# A nanobody against translation initiation factor IF-1

A leucine in a loop of bacterial translation initiation factor IF-1 marks the site studied here, alongside a group of hydrophobic residues on nearby strands. IF-1 is the target, and the binder is a nanobody (VHH).

Target sequence: MAKEAKIRVEGKVLKVNHDVYEVELPNKAIIMAHVSGQMRMNVIRILPGDTVVVEMSPYDLKRGRITYRK

Starting binder: EVQLLESGGGEVQPGGSLRLSCAASGFTFSNYWMSWYRQAPGKQREWVSVILDDGETQYAESVKGRFTISRDNAKNTLYLQMSSLRAEDTAVYYCAKMGLGRGDGQWTGHPYWGQGTLVTVKP

Predicted complex (target, then binder):
């Protein structure tokens, strides 16, 4: 497929462990996410307490990717 | 046990409208994200739309502007209002309970699926 569907949600970073981020969604569910390559290239730091945008694939529910820090 | 029962499918002319419903039981409906998927003959199942537990909605590009997902938590019912239907929308439409629970570390597992309802858009 040329373009992939994605679900975007905001969440709050609870913990950071190496390159894995624990993100709490508004419904209190907790997901694990990684930072997008673009954010790594821009040297954007993400700390506990930050609000972030996470993208997830509706075809692969195990993947969360942080694409933006608010 | 989780049960999802879709209804409202049928035949319709191009440009027409249909409203699909999904009666849900066996789980706390209001706590979960709900989605519609569809599967056309000979194709893989494709995501159509999601509605979050707070009512926020998101759509696949192919249906944005033409389909509206909604939910009625008091009736444990998910809806999909379809308009401006095209031949490419012909498919079996599935209601899905998305797997995201409190305390889960990652999105794991597959959505739980209903049996589907057929929508045929005639040429």

Every structure described here, like every gain, loss or tie, is a computational estimate rather than a measurement. Residues are numbered sequentially along each chain, not by an antibody scheme.

At the outset, binder W33 in CDR1 rests on target I7, V9, L25 and M56. Binder framework residues Y37 and W47 meet the target loop around P58, CDR2 reaches target I7, R8 and N27, and CDR3 gathers around the leucine, target L61. Each step alters the template, meaning the best binder so far.

## Step 1: T to N at position 108, G to E at position 109

Q: What do these neighboring CDR3 changes do?

A: Predicted affinity stays about level, and the template is kept. Position 108 has no lasting target contact with either side chain, and binder E109 gives up only the glycine's faint touch on target L61.

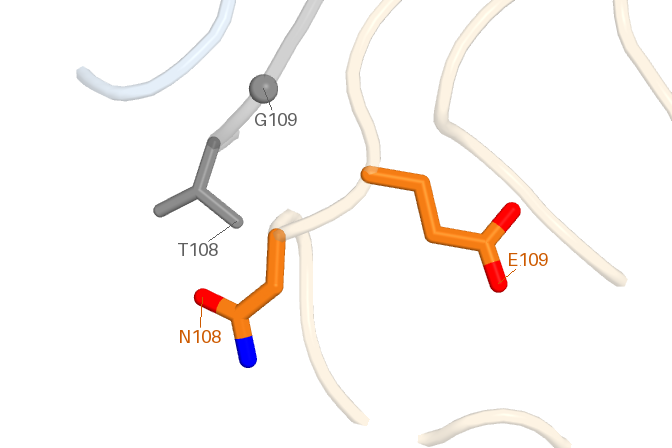
T to N at position 108 and G to E at position 109, with the old binder overlaid on the new pose, old side chains gray, new ones orange, and no target residue (blue elsewhere) near enough to draw. Each close-up shows one of several predicted models, with close polar atoms joined by dashes; some don't hold up in repeat predictions, and the text doesn't count them.

## Step 2: R to I at position 102

Q: Does it matter if this CDR3 charge becomes a hydrophobic group?

A: The calculation has no clear preference, so the template stands. Binder R102 makes no steady contact, and I102 merely grazes target I30, probably burying too little surface to matter.

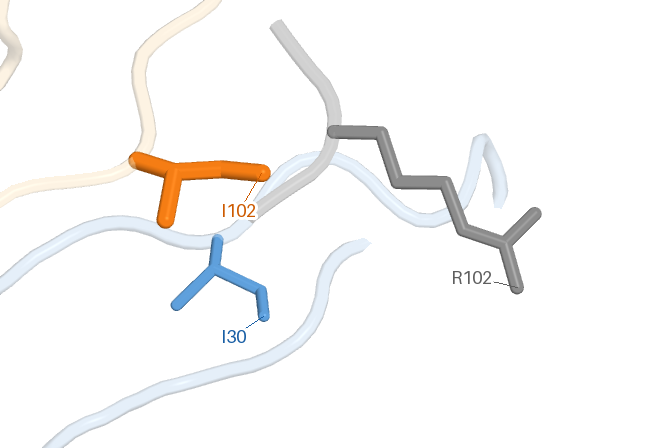
R to I at position 102 beside target I30, with the old binder overlaid on the new pose.

## Step 3: Q to S at position 58, D to R at position 104

Q: How does a shorter CDR2 side chain fare alongside a charge reversal in CDR3?

A: Predicted affinity decreases, and neither change is kept. Binder Q58 lies against target I7 and hydrogen-bonds to the backbone of target R8, whereas serine does neither. Binder R104 gains only a glancing contact with target E24. Losing glutamine's reach is a plausible cause, but the two effects cannot be separated.

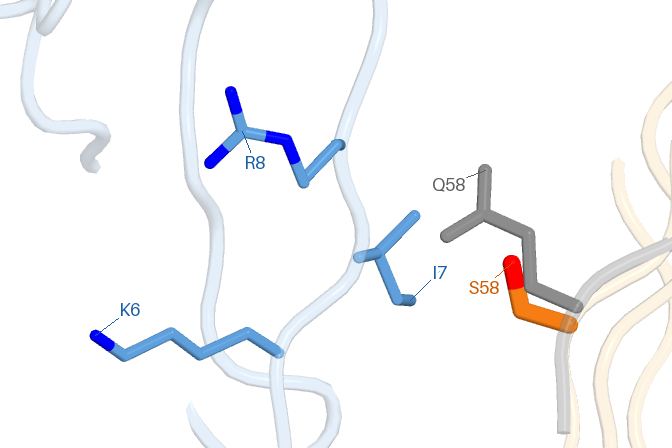
Q to S at position 58, with target K6, I7 and R8.

## Step 4: V to W at position 50

Q: What happens when a small hydrophobic residue in CDR2 becomes a large one?

A: The modelled interface deteriorates sharply, so valine stays. Binder V50 sits against target I7, but with tryptophan the binder cannot be placed reliably. The indole ring is probably too large for the space that valine fills.

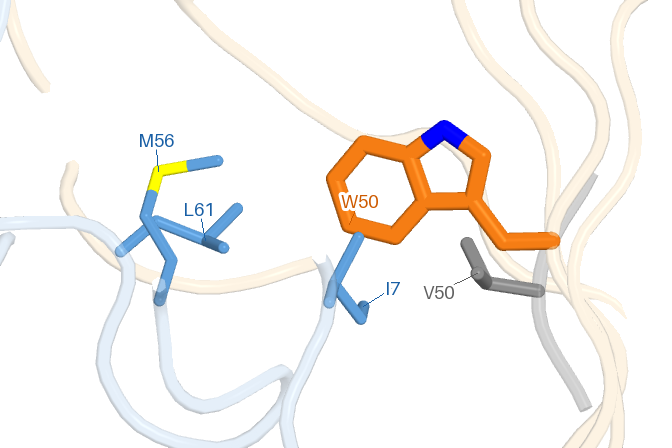
V to W at position 50, with target I7, M56 and L61.

## Step 5: T to V at position 108

Q: Does trading a hydroxyl for a methyl group in CDR3 make a difference?

A: Predicted affinity is essentially unchanged, and the template remains. Neither residue holds a target contact, in keeping with asparagine at this position earlier.

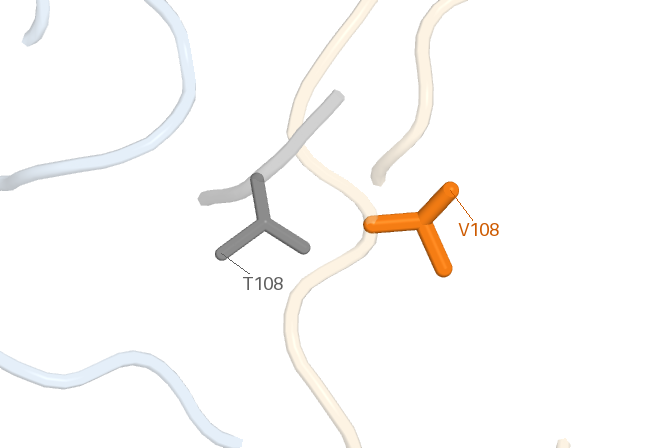
T to V at position 108, with the old binder overlaid on the new pose and no target residue within drawing range.

## Step 6: W to V at position 107, G to P at position 109

Q: How does CDR3 respond to a smaller side chain and a stiffer backbone?

A: The pair is favored by the calculation, and both changes enter the template. Binder W107 contacts target I31, L61 and K62, while V107 keeps only L61. Where glycine just brushes target L61, binder P109 forms a main-chain hydrogen bond with it and leans on target K62. Proline may steady the loop in a suitable shape, though neither change can take the credit alone.

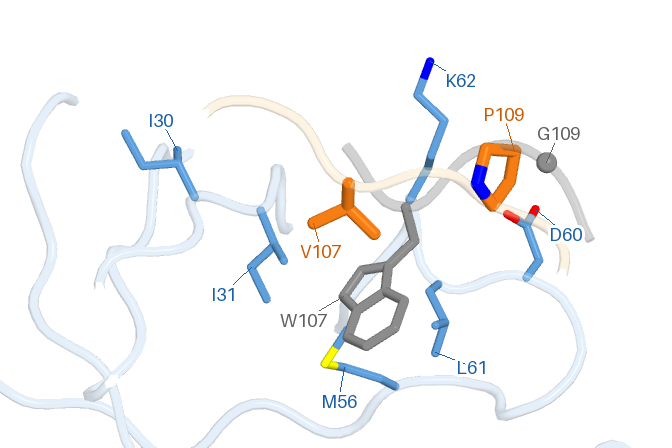
W to V at position 107 and G to P at position 109, with target I31, D60, L61 and K62 among the residues drawn.

## Step 7: E to T at position 56, M to G at position 98

Q: What follows from removing a CDR2 charge and a CDR3 side chain?

A: Predicted affinity decreases steeply, and the pair is discarded. Position 56 loses only a marginal contact with target R8. Target L61, however, loses its packing with binder M98 and V107 and its backbone hydrogen bond with binder P109. This suggests that methionine supports the arrangement of CDR3, although it is not tested alone.

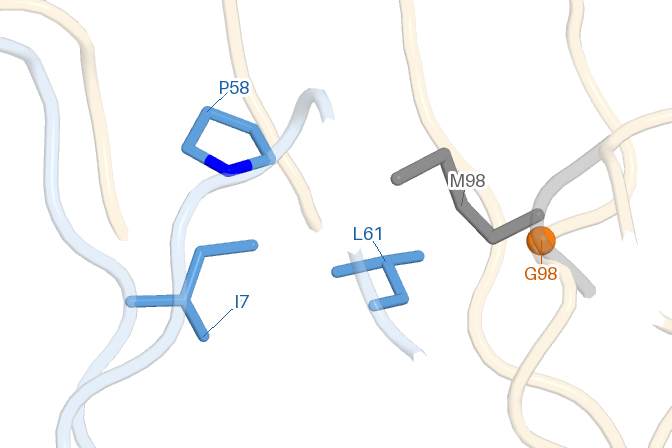
M to G at position 98, with target I7, P58 and L61.

## Step 8: V to D at position 107

Q: How does an acidic residue fare at this CDR3 position?

A: It is disfavored by the calculation, so the template keeps valine. Binder V107 nestles against target L61, while D107 has no steady partner. Both tryptophan and valine make that contact, so the leucine seems to call for a nonpolar neighbor.

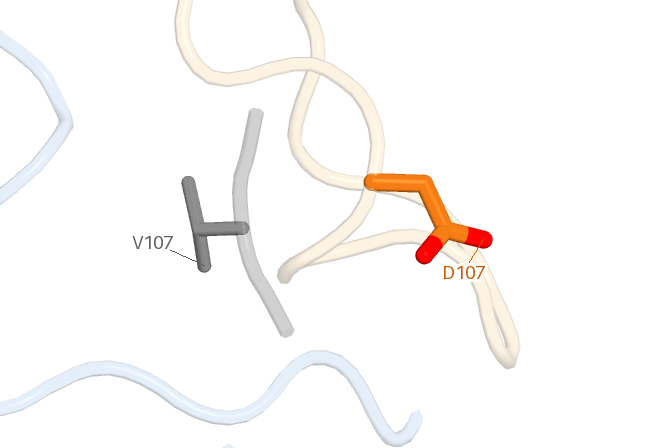
V to D at position 107, with the old binder overlaid on the new pose and no target residue close enough to show.

## Step 9: L to H at position 100

Q: What does a polar ring do in place of this CDR3 leucine?

A: The modelled interface is about as good as before, and leucine is retained. In the current template, binder L100 contacts target L25, M56 and L61, whereas histidine keeps only L61. Meanwhile, binder G105 and V107 gain main-chain hydrogen bonds with target I30, and binder P111 settles against target L61. These gains may offset the lost packing.

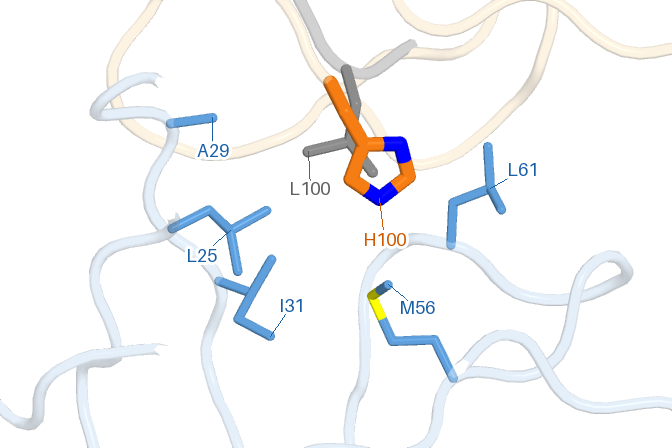
L to H at position 100, with target L25, A29, I31, M56 and L61.

## Step 10: W to R at position 33

Q: What is the effect of exchanging this CDR1 aromatic ring for a positive charge?

A: The calculation strongly disfavors it, and tryptophan stays. Binder W33 spans target I7, V9, L25 and M56, while the arginine variant yields no trustworthy binding arrangement. A charged, flexible side chain is presumably a poor cover for this hydrophobic patch.

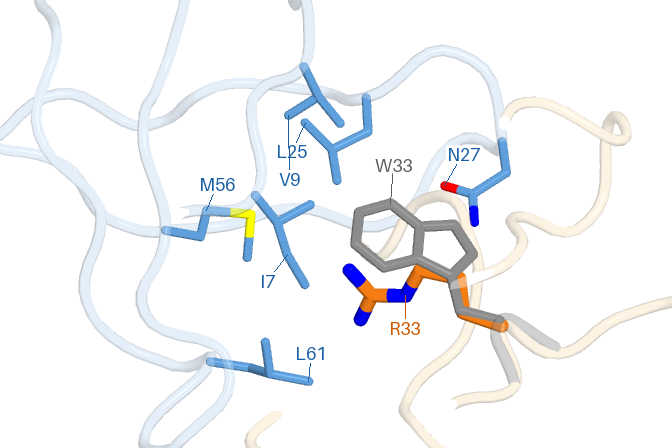
W to R at position 33, with the variant overlaid on the earlier pose near target I7, V9, L25 and M56.

## Step 11: H to K at position 110

Q: How does lysine compare with histidine late in CDR3?

A: Predicted affinity hardly moves, leaving the template as it is. Binder H110 only skims target Y59 and K110 has no steady contact, so little appears to be at stake in this template.

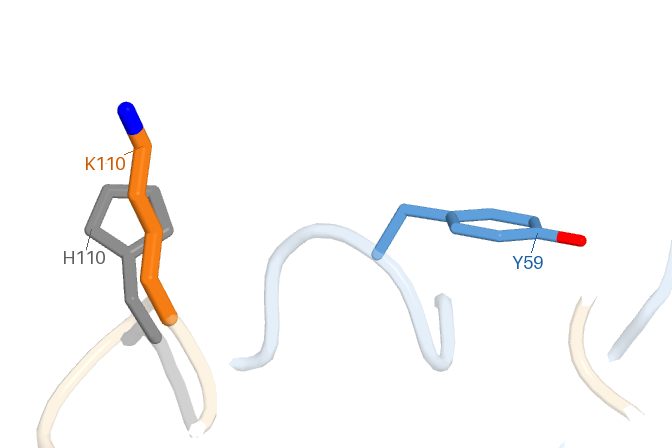
H to K at position 110, with target Y59.

## Step 12: D to T at position 104

Q: What happens when this CDR3 acid becomes a small neutral residue?

A: Predicted affinity increases, and T104 joins the template. The contacts do not explain why: binder D104 lightly touches target A29 and I30, and threonine makes no lasting contact.

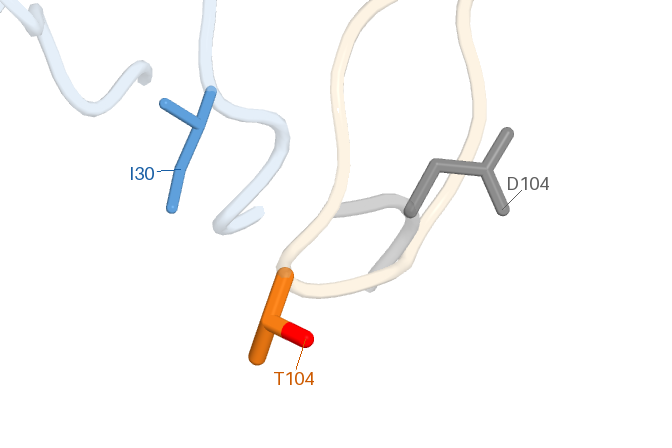
D to T at position 104 near target I30, with the old binder overlaid on the new pose.

## Step 13: R to G at position 102

Q: What comes of removing this CDR3 side chain altogether?

A: The modelled interface deteriorates, so arginine remains. Binder R102 only grazes target N27, yet with glycine, binder D53 loses its hydrogen bond to that residue and binder L100 shifts from target A29 to M56. Since isoleucine is tolerated here in an earlier template, added loop flexibility is a likelier cause than lost charge.

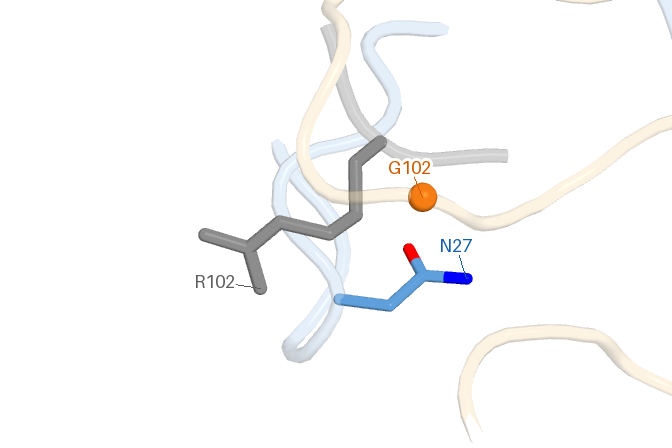
R to G at position 102, with target N27.

## Step 14: G to Y at position 105

Q: How does an aromatic residue fare in place of this CDR3 glycine?

A: The modelled interface improves, and Y105 is carried forward. Like glycine, the tyrosine scarcely meets target I30. The gains lie nearby: binder G103 and T104 form main-chain hydrogen bonds with target N27 and I30 respectively, and binder L100 adds contact with target M56. Replacing glycine may bias the loop toward a shape that pairs with the target backbone.

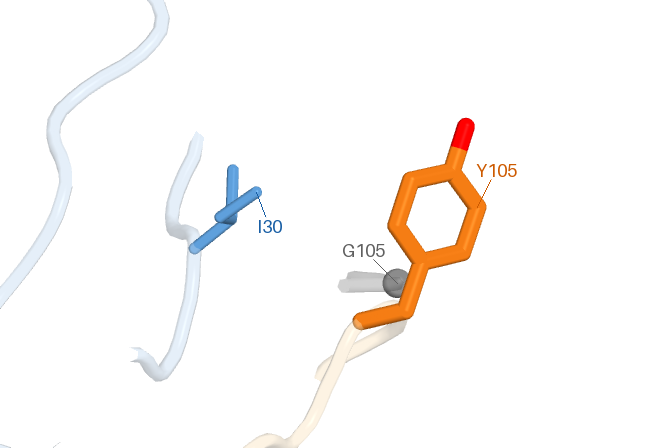
G to Y at position 105, with target I30.

## Step 15: D to N at position 53, L to F at position 100

Q: What do an amide in CDR2 and a phenyl ring in CDR3 do together?

A: There is a large decrease in predicted affinity, and both are dropped. Binder N53 still lies against target N27 but lacks aspartate's hydrogen bond. Binder L100 fits against target L25, A29 and M56, whereas F100 only brushes target N27 and A29. Binder W33 also parts from target I7, binder G103 loses its bond to target N27, and binder P109 leaves target D60. Either change, or both, could cause this wider disruption.

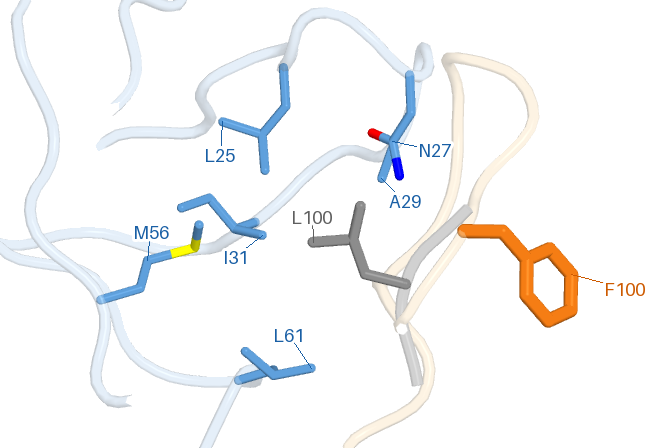
L to F at position 100, with target L25, N27, A29 and M56 among the residues drawn.

## Step 16: T to Y at position 104

Q: What does a second tyrosine do beside binder Y105?

A: This change is disfavored by the calculation, and threonine stays. The main-chain hydrogen bond between binder T104 and target I30 gives way to faint contacts with target K28, A29 and I30. Compact, beta-branched threonine may suit that backbone pairing better than a bulky ring does.

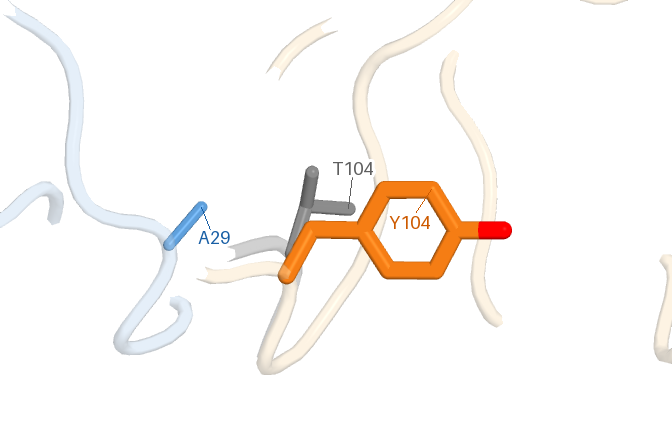
T to Y at position 104, with target A29.

## Step 17: P to G at position 109

Q: What happens when this CDR3 position returns to glycine?

A: The calculation rates the two about equally, so the template keeps proline. Binder P109 contacts target D60 and K62 and bonds to the backbone of target L61, while glycine only skims K62. In possible compensation, binder Q106 gains a main-chain bond with target I30 and packing with target M32, and binder V107 reaches target K62. Proline thus appears dispensable in this template.

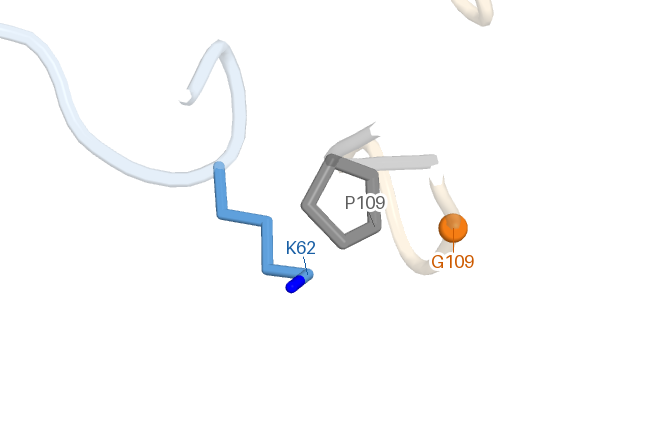
P to G at position 109 near target K62, with the old binder overlaid on the new pose.

## The resulting design

Best binder of the series: EVQLLESGGGEVQPGGSLRLSCAASGFTFSNYWMSWYRQAPGKQREWVSVILDDGETQYAESVKGRFTISRDNAKNTLYLQMSSLRAEDTAVYYCAKMGLGRGTYQVTPHPYWGQGTLVTVKP

It carries W to V at position 107, G to P at position 109, D to T at position 104 and G to Y at position 105, all in CDR3. The calculation strongly favors it over the starting binder, and its interface is predicted with moderate confidence.

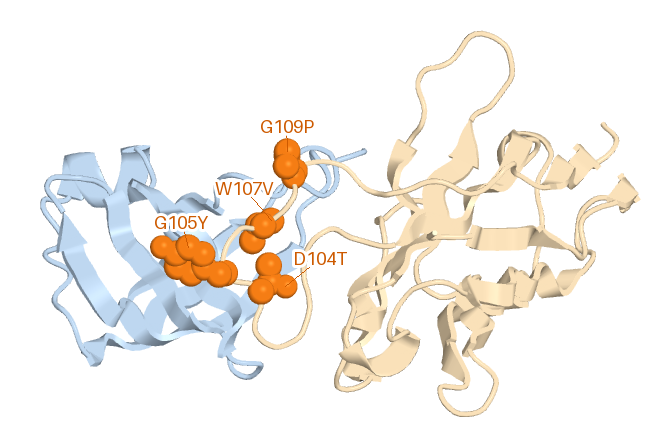
The whole final complex, with the target pale blue, the binder pale orange and side chains that differ from the start as orange spheres.

## What this target wants from a binder

The predictions favor well-fitted hydrophobic cover for target I7, V9, L25 and M56, with a broad aromatic ring at binder position 33 and a small nonpolar residue at 50. Around target L61, they favor a nonpolar residue at binder position 107 and probably methionine at 98. Leucine suits binder position 100, although histidine is tolerated.

Binder D53 and Q58 supply modelled hydrogen bonds to target N27 and R8 and seem worth keeping, though each is varied only in a pair. Binder Y37 and W47 engage target P58 and Y59 but go untested. In CDR3, the calculation prefers threonine at 104 and tyrosine at 105, apparently for a loop shape that pairs with the backbone of target N27 and I30. Binder positions 108 to 110 appear more permissive.

The predictions argue against charge at binder positions 33 and 107, bulky rings at 50 and 104, and glycine at 102. On the weaker evidence of paired changes, they also discourage glycine at 98 and phenylalanine at 100.